# Redesigning an antibody Fv against a MerR family regulator

The target is a MerR family DNA-binding transcriptional regulator from Actinomycetota: MESSSAYTALLTPAEVARLFRVDPKTVTRWAQSGKLSPLRTLGGHRRYRREEVERLLTESTGEDAN

The starting Fv, numbered sequentially along each chain: VH: QVQLVQSGAEVKKPGSSVKVSCKASGYTIKLYPIHWVRQAPGQGLEWMGEIMLRFDDIDYNQRFKGRVTITADESTSTAYMELSSLRSEDTAVYYCARPSEEVFSDSAIWGQGTLVTVSS VL: DIVMTQTPLSLSVTPGQPASISCRSSQSLVFDDSKIQLHWYLQKPGQSPQLLIYEVSNRDSGVPDRFSGSGSGTDFTLKISRVEAEDVGVYYCMQNQFDPTTFGQGTKLEIK

Predicted structure:
Amino acid sequence: MESSSAYTALLTPAEVARLFRVDPKTVTRWAQSGKLSPLRTLGGHRRYRREEVERLLTESTGEDAN
Amino acid sequence: QVQLVQSGAEVKKPGSSVKVSCKASGYTIKLYPIHWVRQAPGQGLEWMGEIMLRFDDIDYNQRFKGRVTITADESTSTAYMELSSLRSEDTAVYYCARPSEEVFSDSAIWGQGTLVTVSS
Amino acid sequence: DIVMTQTPLSLSVTPGQPASISCRSSQSLVFDDSKIQLHWYLQKPGQSPQLLIYEVSNRDSGVPDRFSGSGSGTDFTLKISRVEAEDVGVYYCMQNQFDPTTFGQGTKLEIK
């Protein structure tokens, strides 16, 4: 954990799309296929575990900053 | 300079296949999606599908599922779209495109288009 | 599929006058707290499409400030405050919020 005020354990679909450089519809499709495991807020909004997202970024062998 | 350069125009008979290439230069194709979009003469744009090599992700418009195959070769920086069982209605200009990415300040880049004519 | 409906399908505009193009989606493009993935492209005669506006209202690099976008939900508008000769072509709205990506049918802009 870097900073408790800036760190979140959960990411929005938009934040995930940004990190992966994919369209938000791709994030939705990956959740539907099981590539990502969404959580839902009480309002039904999707969230994703930062740990899972970061693992997928590391495993993809691409350069994260590029 | 970032660009996408496509293979030349093709004339095909009904029932055959066409494979259009899209060579990327000036960036790493693995890190961005490449989309395929077609435009029949005098008509609008129709999205065919996309590939994102980093995640081994290929997505097709269901209207083309079974006839379109999208691939890419990182070693040659080239994406491919193959359309099989061609009909006259498949006559169109086929474009490849890399979408814009606002976070990285990357502009959208389109290939020059490839005319595929299907006629007897 | 989300149907994107543009009106009008063609415009003939005197140079220097404003133009407005409407794009309506068959369902809302609002998705949680994500930015709305509604974009505008211009295809000039004989050219590939080029991005003008991304995410409803952001001009792409190099796009003149006479172009502006607005809207939310299902209703979106592209405005050109003063049409110039170089603005001729076909304008498309596009959504990639939901699968499959879909385009509007296009609006042809001509100078009269």

Every structure here is predicted, and every binding outcome is inferred from those structures rather than measured.

## Heavy-chain R54->K

Heavy-chain R54, in CDR-H2, hydrogen-bonds to target S60 and the L57 backbone and forms a salt bridge with D64. What happens when lysine takes its place?

Result: The substitution is predicted to be harmless, but brings no gain and is not kept. Lysine rests against target S60 and T61 without those polar bonds, which suggests they are dispensable.

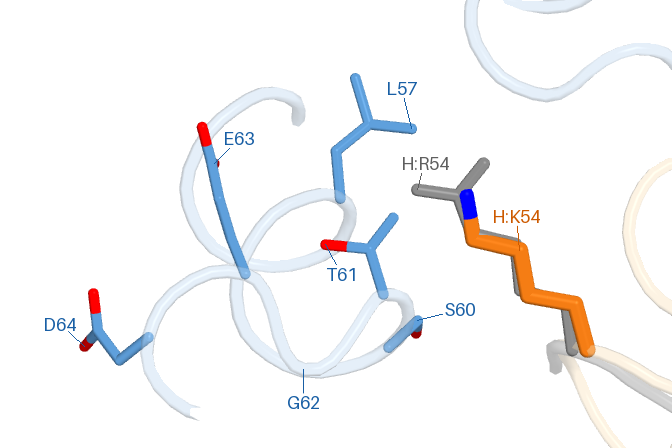
Heavy-chain R54->K, with the old side chain gray, the new one orange, and target residues including L57, S60, T61 and D64 blue. Here and below, any dashes link polar atoms that lie close in one sampled model; the text goes by what most predictions agree on, which may be fewer bonds.

## Heavy-chain Y32->E

In CDR-H1, heavy-chain Y32 lies against target R21. How does a glutamate compare beside this arginine?

Result: Predicted affinity is lower, so tyrosine stays. The variant cannot be placed reliably on the target. Perhaps the ring offers R21 a broad surface that an opposite charge alone cannot replace.

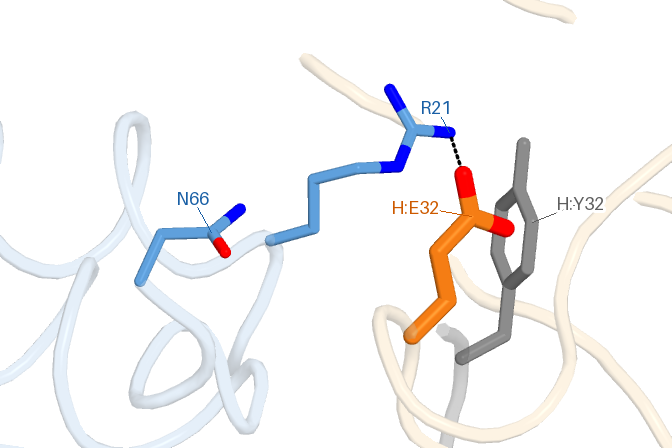
Heavy-chain Y32->E with target R21 and N66.

## Heavy-chain P33->Q + light-chain S34->E

Heavy-chain P33 in CDR-H1 only grazes target R21, as light-chain S34 in CDR-L1 does target P13 and A14. What do the longer glutamine and glutamate do here?

Result: Predicted affinity is higher, and this variant becomes the working design. The glutamine contacts target V22 and hydrogen-bonds to T26 and the D23 backbone. The glutamate meets target P13 and forms a salt bridge with R46. Both seem to reach partners that the shorter residues miss, though their contributions cannot be separated.

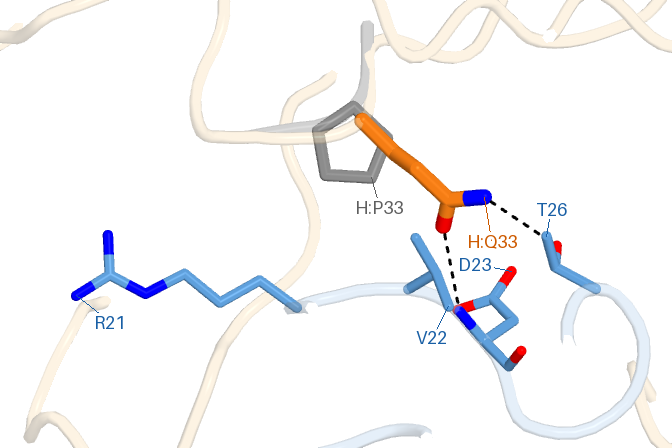
Heavy-chain P33->Q with target R21, V22, D23 and T26.

## Heavy-chain Q33->Y + light-chain Q97->W

Heavy-chain Q33 now bonds to target D23 and T26, while light-chain Q97 in CDR-L3 brushes target K25. What if both become aromatic?

Result: The pair is predicted to be very harmful and is dropped. No dependable binding geometry emerges. Crowding by either ring, or loss of the glutamine's hydrogen bonds, could be responsible.

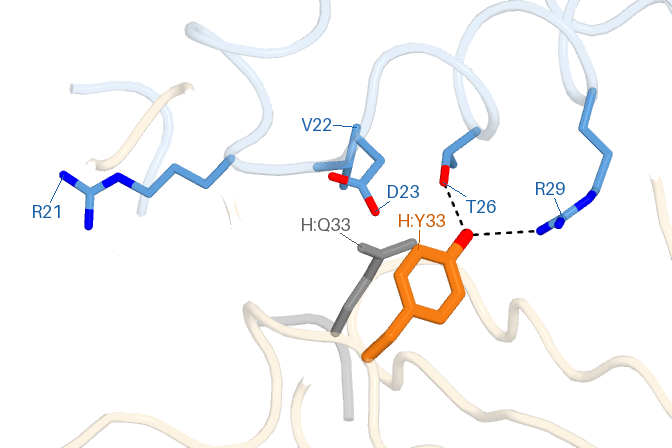
Heavy-chain Q33->Y with target V22, D23 and T26.

## Heavy-chain R54->K + heavy-chain F55->Y + light-chain D33->E

Heavy-chain R54 bonds to target L57, S60 and T61, and heavy-chain F55 sits against target F20, W30, K35 and S60. Light-chain D33 in CDR-L1 pairs with target R47. How do three conservative substitutions fare?

Result: Predicted affinity is about the same, and the working design stands. Lysine touches target T61, tyrosine retains F20 and W30, and glutamate keeps the R47 salt bridge while meeting H45. Preserving the charges and the ring appears to be enough.

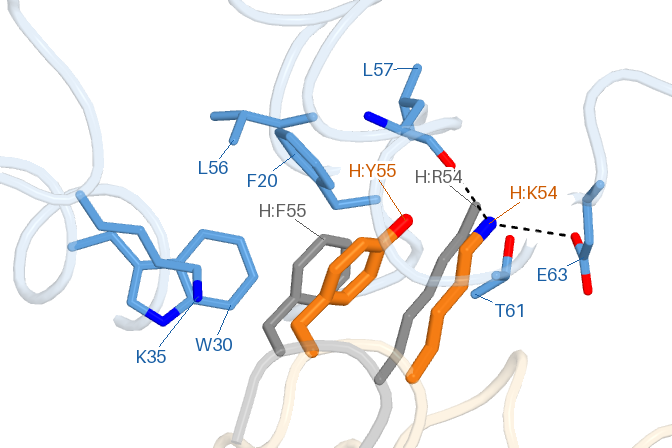
Heavy-chain F55->Y + R54->K with target F20, W30 and T61.

## Heavy-chain F104->K + light-chain E34->R + light-chain N96->D

Heavy-chain F104 in CDR-H3 leans on target R21, light-chain E34 pairs with target R46, and light-chain N96 in CDR-L3 hydrogen-bonds to target D23. What follows from changing the charge at all three?

Result: Predicted affinity is lower, and none is kept. The lysine finds no lasting partner, the arginine reaches target P24 but loses the R46 salt bridge, and the aspartate sits near the negative D23. Each puts a charge where the former partner has the same sign, so any could contribute.

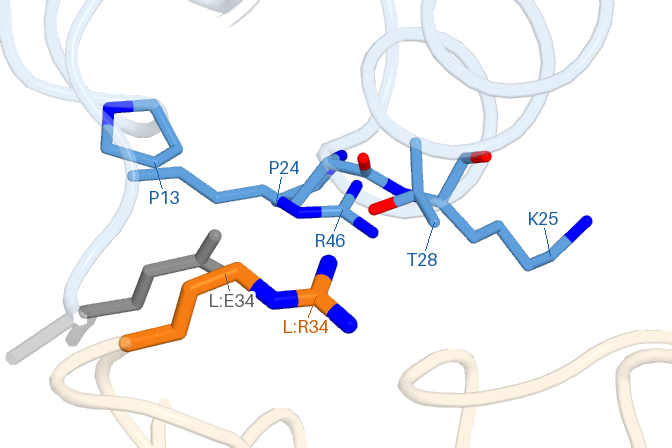
Light-chain E34->R with target P13, P24 and R46.

## Heavy-chain M52->T + light-chain F98->E

Heavy-chain M52 in CDR-H2 contacts target V22, and light-chain F98 in CDR-L3 skims target K25. What is the effect of making both more polar?

Result: Together they are predicted to be harmful and are set aside. Threonine touches target V22 and W30, while glutamate hardly engages K25. Hydrogen bonds to target K35, H45 and R46 disappear elsewhere, hinting at a shift in the overall fit.

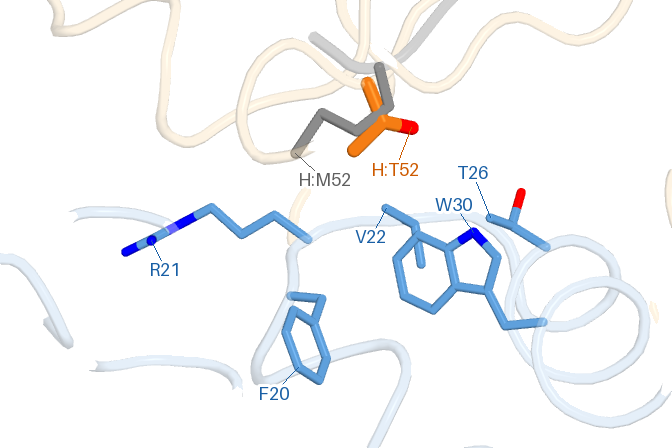
Heavy-chain M52->T with target F20, V22 and W30.

## Heavy-chain Q33->R + R54->K + F55->Y

Heavy-chain Q33 bonds to target D23 and T26, while the arginine and phenylalanine cover the patch around target F20, W30 and S60. How does arginine at 33 combine with the lysine and tyrosine seen earlier?

Result: Predicted affinity is far lower, leaving the working design unchanged. The complex is too uncertain to read. Since the other two substitutions appear in a variant predicted to be harmless, suspicion falls on Q33->R.

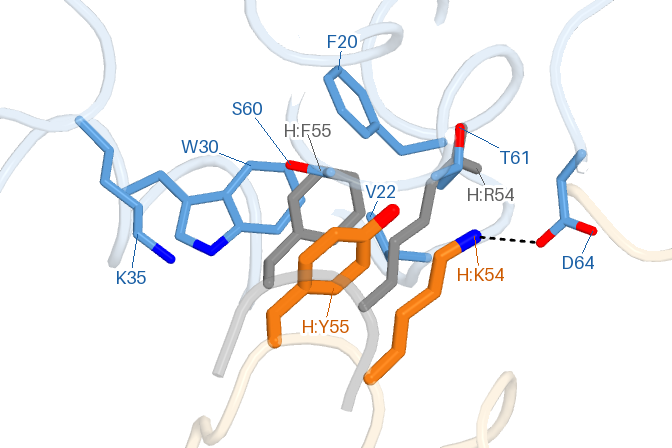
Heavy-chain F55->Y + R54->K with target F20, W30, S60 and T61.

## Heavy-chain R54->L

Heavy-chain R54 hydrogen-bonds to target S60, T61 and the L57 backbone. What does a hydrophobic leucine do beside this helix?

Result: Leucine is predicted to be very harmful, so arginine remains. There is no trustworthy pose to inspect. Given that lysine is tolerated, this position probably needs positive charge or a long, polar side chain more than any particular bond.

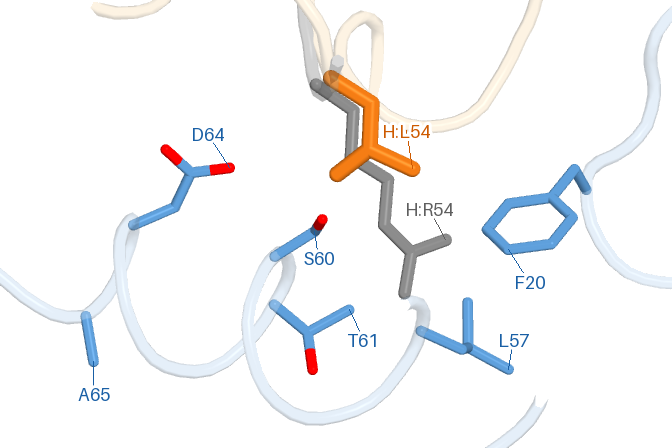
Heavy-chain R54->L with target L57, S60, T61 and D64.

## Heavy-chain L31->W + heavy-chain D56->I + light-chain N96->Y

Heavy-chain L31 in CDR-H1 just reaches target R21, and heavy-chain D56 in CDR-H2 has no consistent target partner. Light-chain N96 bonds to target D23 and touches K25. How does the interface respond to bulkier side chains?

Result: Predicted affinity is much lower, and the variant is discarded. Its placement on the target is unresolved. Added bulk or loss of the D23 bond may matter, but no single substitution can be blamed.

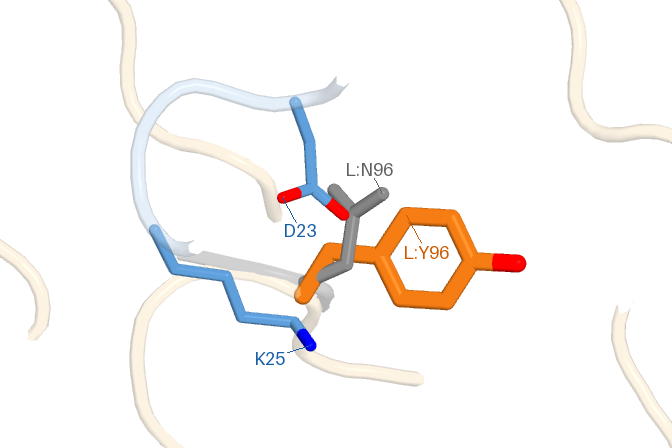
Light-chain N96->Y with target D23 and K25.

## Heavy-chain Q33->R + D106->E

Heavy-chain Q33 engages target V22, D23 and T26, whereas heavy-chain D106 in CDR-H3 makes no stable target contact. What happens with arginine at the first and a longer acid at the second?

Result: The combination is predicted to be strongly harmful and is not adopted. Its contacts cannot be assigned with confidence. Both variants carrying Q33->R fare badly, suggesting that arginine is too large or too positive here.

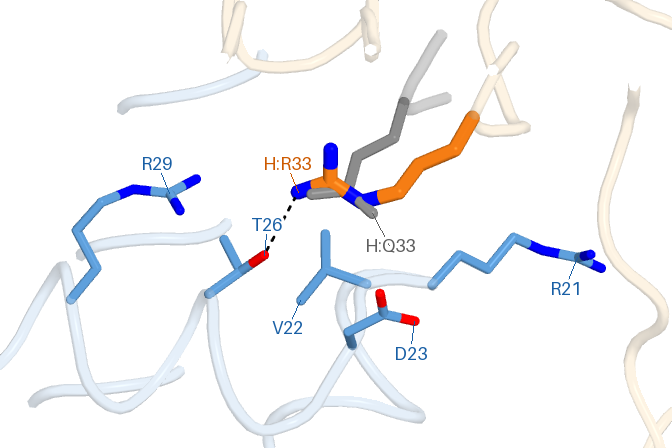
Heavy-chain Q33->R with target V22, D23, T26 and R29.

## Heavy-chain L31->D

Heavy-chain L31 makes only glancing contact with target R21. Does an aspartate change anything?

Result: The substitution is predicted to be helpful and joins the working design. The contacts do not explain why: aspartate also only grazes R21, and heavy-chain R54 loses its bond to target L57. Longer-range attraction to the arginine is one possibility.

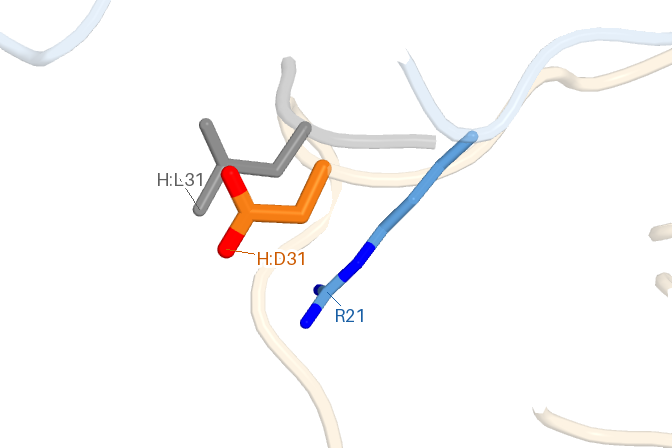
Heavy-chain L31->D with target R21.

## Heavy-chain F55->Y + heavy-chain V103->S + light-chain D99->S

Heavy-chain F55 rests on target F20, W30 and S60, and heavy-chain V103 in CDR-H3 lacks a steady partner. Light-chain D99 in CDR-L3 forms salt bridges with target K25 and R29. What comes of placing a hydroxyl at each position?

Result: Predicted affinity is higher, and all three enter the working design. Tyrosine keeps the ring's contacts, heavy-chain S103 brushes target R18, and light-chain S99 touches target K25 without the salt bridges. Elsewhere, the backbones of heavy-chain E101 and E102 gain hydrogen bonds to target R18, and light-chain N96 gains one to target K25. A better-seated CDR-H3 may outweigh the lost charge pairs, but the credit belongs to the set.

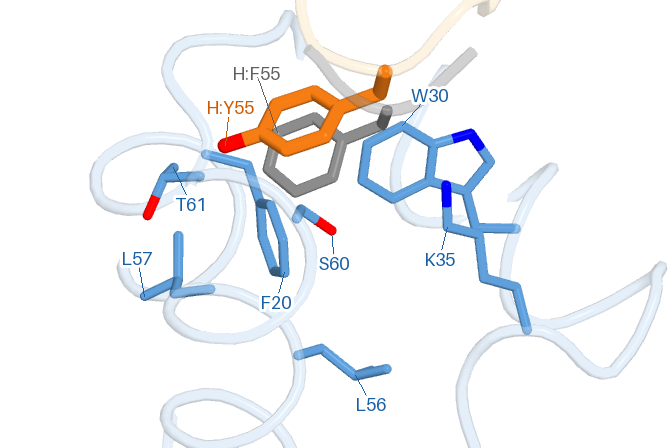
Heavy-chain F55->Y with target F20, W30 and S60.

## Heavy-chain Y55->V + light-chain S99->K

Heavy-chain Y55 covers target F20, W30 and S60, and light-chain S99 adjoins target K25. How do valine and lysine compare?

Result: Predicted affinity is far lower, so neither is retained. Valine still touches target F20 and W30 and trades S60 for L56, while lysine scarcely meets K25. The heavy chain also loses several contacts with target R21. Loss of the aromatic surface and repulsion between the lysines are both plausible causes.

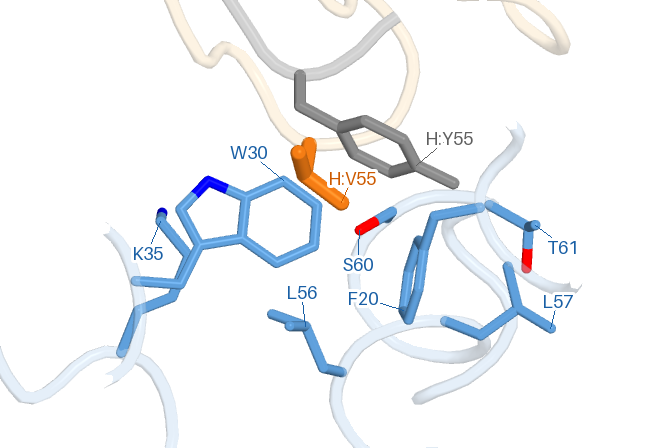
Heavy-chain Y55->V with target F20, W30, L56 and S60.

## Heavy-chain E101->W + heavy-chain S105->H + light-chain F31->L

In CDR-H3, heavy-chain E101 bonds through its backbone to target R18, and heavy-chain S105 skirts target D23 and P24. Light-chain F31 in CDR-L1 lies against target P13 and R46. What if the heavy chain gains two rings and the light chain loses one?

Result: The set is predicted to be harmful, and the working design stays. Tryptophan reaches target D23, but histidine holds no contact and leucine only grazes T28 and R46. The backbone bonds to target R18 vanish, so the cost may lie in either loop.

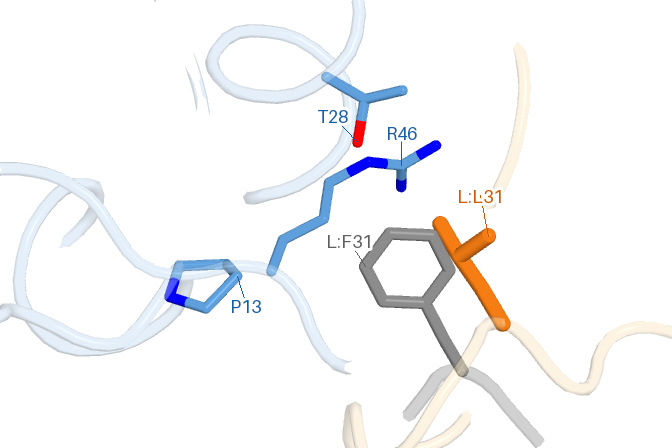
Light-chain F31->L with target P13, T28 and R46.

## Heavy-chain Q33->K + light-chain Q97->M

Heavy-chain Q33 hydrogen-bonds to target T26 and the backbone of the acidic D23, while light-chain Q97 lightly touches target K25. What do lysine and methionine bring?

Result: Predicted affinity is much lower, and both glutamines stay. Lysine forms a salt bridge with target D23, but gives up the hydrogen bonds and sits near the positive K25. Methionine remains peripheral. Together with the tyrosine and arginine variants, this suggests that heavy-chain position 33 suits a neutral amide, although it is never changed alone.

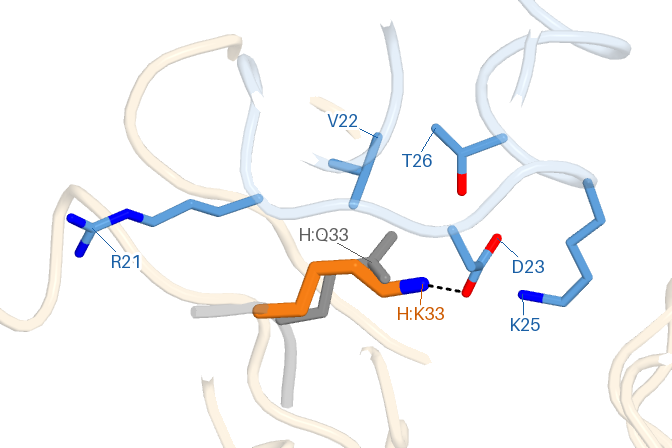
Heavy-chain Q33->K with target D23, K25 and T26.

## Heavy-chain D31->S + heavy-chain F104->Y + light-chain E34->S

Heavy-chain D31 bonds through its backbone to target R21, and heavy-chain F104 lies against target R18 and R21. Light-chain E34 now contacts target P13 and bonds to the A14 backbone. How do two serines and a tyrosine fare?

Result: The substitutions are predicted to be harmful together and are not kept. Tyrosine preserves the ring's contacts, but the serines barely reach target R21 and P13, and neighboring hydrogen bonds to R18 and R21 are lost. Removing the acids seems the likelier cause, though the added hydroxyl cannot be ruled out.

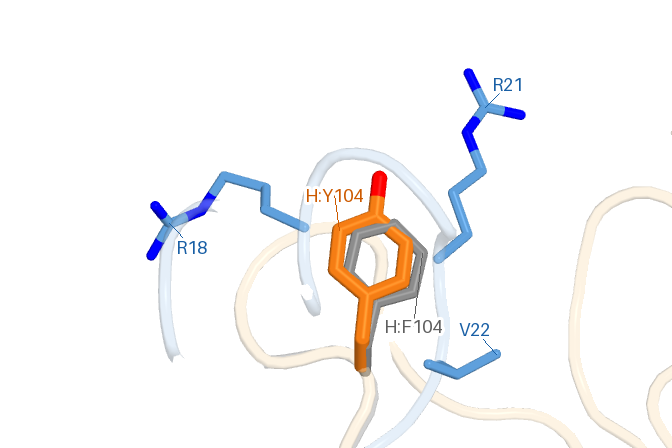
Heavy-chain F104->Y with target R18, R21 and V22.

## The final design and what this target favors

The best design carries heavy-chain L31->D + P33->Q + F55->Y + V103->S and light-chain S34->E + D99->S. Its predicted affinity is far higher than the starting design's, and its interface is modelled with confidence.

Final sequence: VH: QVQLVQSGAEVKKPGSSVKVSCKASGYTIKDYQIHWVRQAPGQGLEWMGEIMLRYDDIDYNQRFKGRVTITADESTSTAYMELSSLRSEDTAVYYCARPSEESFSDSAIWGQGTLVTVSS VL: DIVMTQTPLSLSVTPGQPASISCRSSQSLVFDDEKIQLHWYLQKPGQSPQLLIYEVSNRDSGVPDRFSGSGSGTDFTLKISRVEAEDVGVYYCMQNQFSPTTFGQGTKLEIK

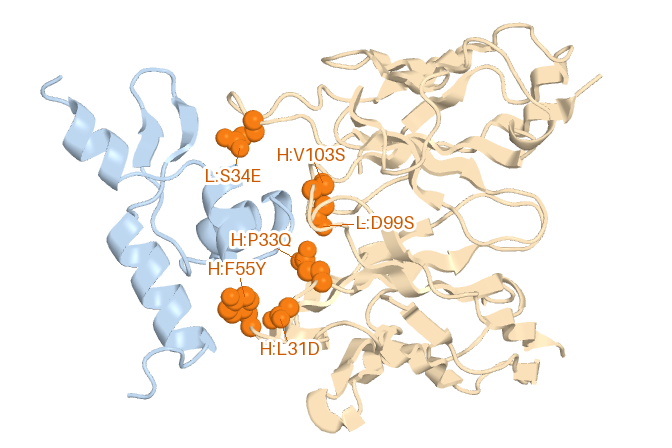
The final complex, with the target pale blue, the binder pale orange, and side chains that differ from the start as orange spheres.

On the heavy chain, the predictions favor glutamine at 33 to bond with target D23 and T26, an aromatic ring at 55 against target F20 and W30, and rings at 32 and 104 against target R21. They prefer aspartate to leucine at 31, and a long, positive side chain at 54, even though it makes no clear contact in the final complex. Heavy-chain E50, D57 and D59, never varied, pair with target K25 or R29.

On the light chain, they favor phenylalanine at 31 followed by acids at 32 to 34, facing target P13, A14 and H45 to R47. Neutral polar residues at 96 and 99 suit the mixed charges around target D23 and K25.

The predictions argue against bulky or positive residues at heavy-chain 33, leucine at heavy-chain 54, removing the contacting aromatic rings, and placing like charges beside the target's own. A new salt bridge is no guarantee of higher predicted affinity when it costs well-placed hydrogen bonds.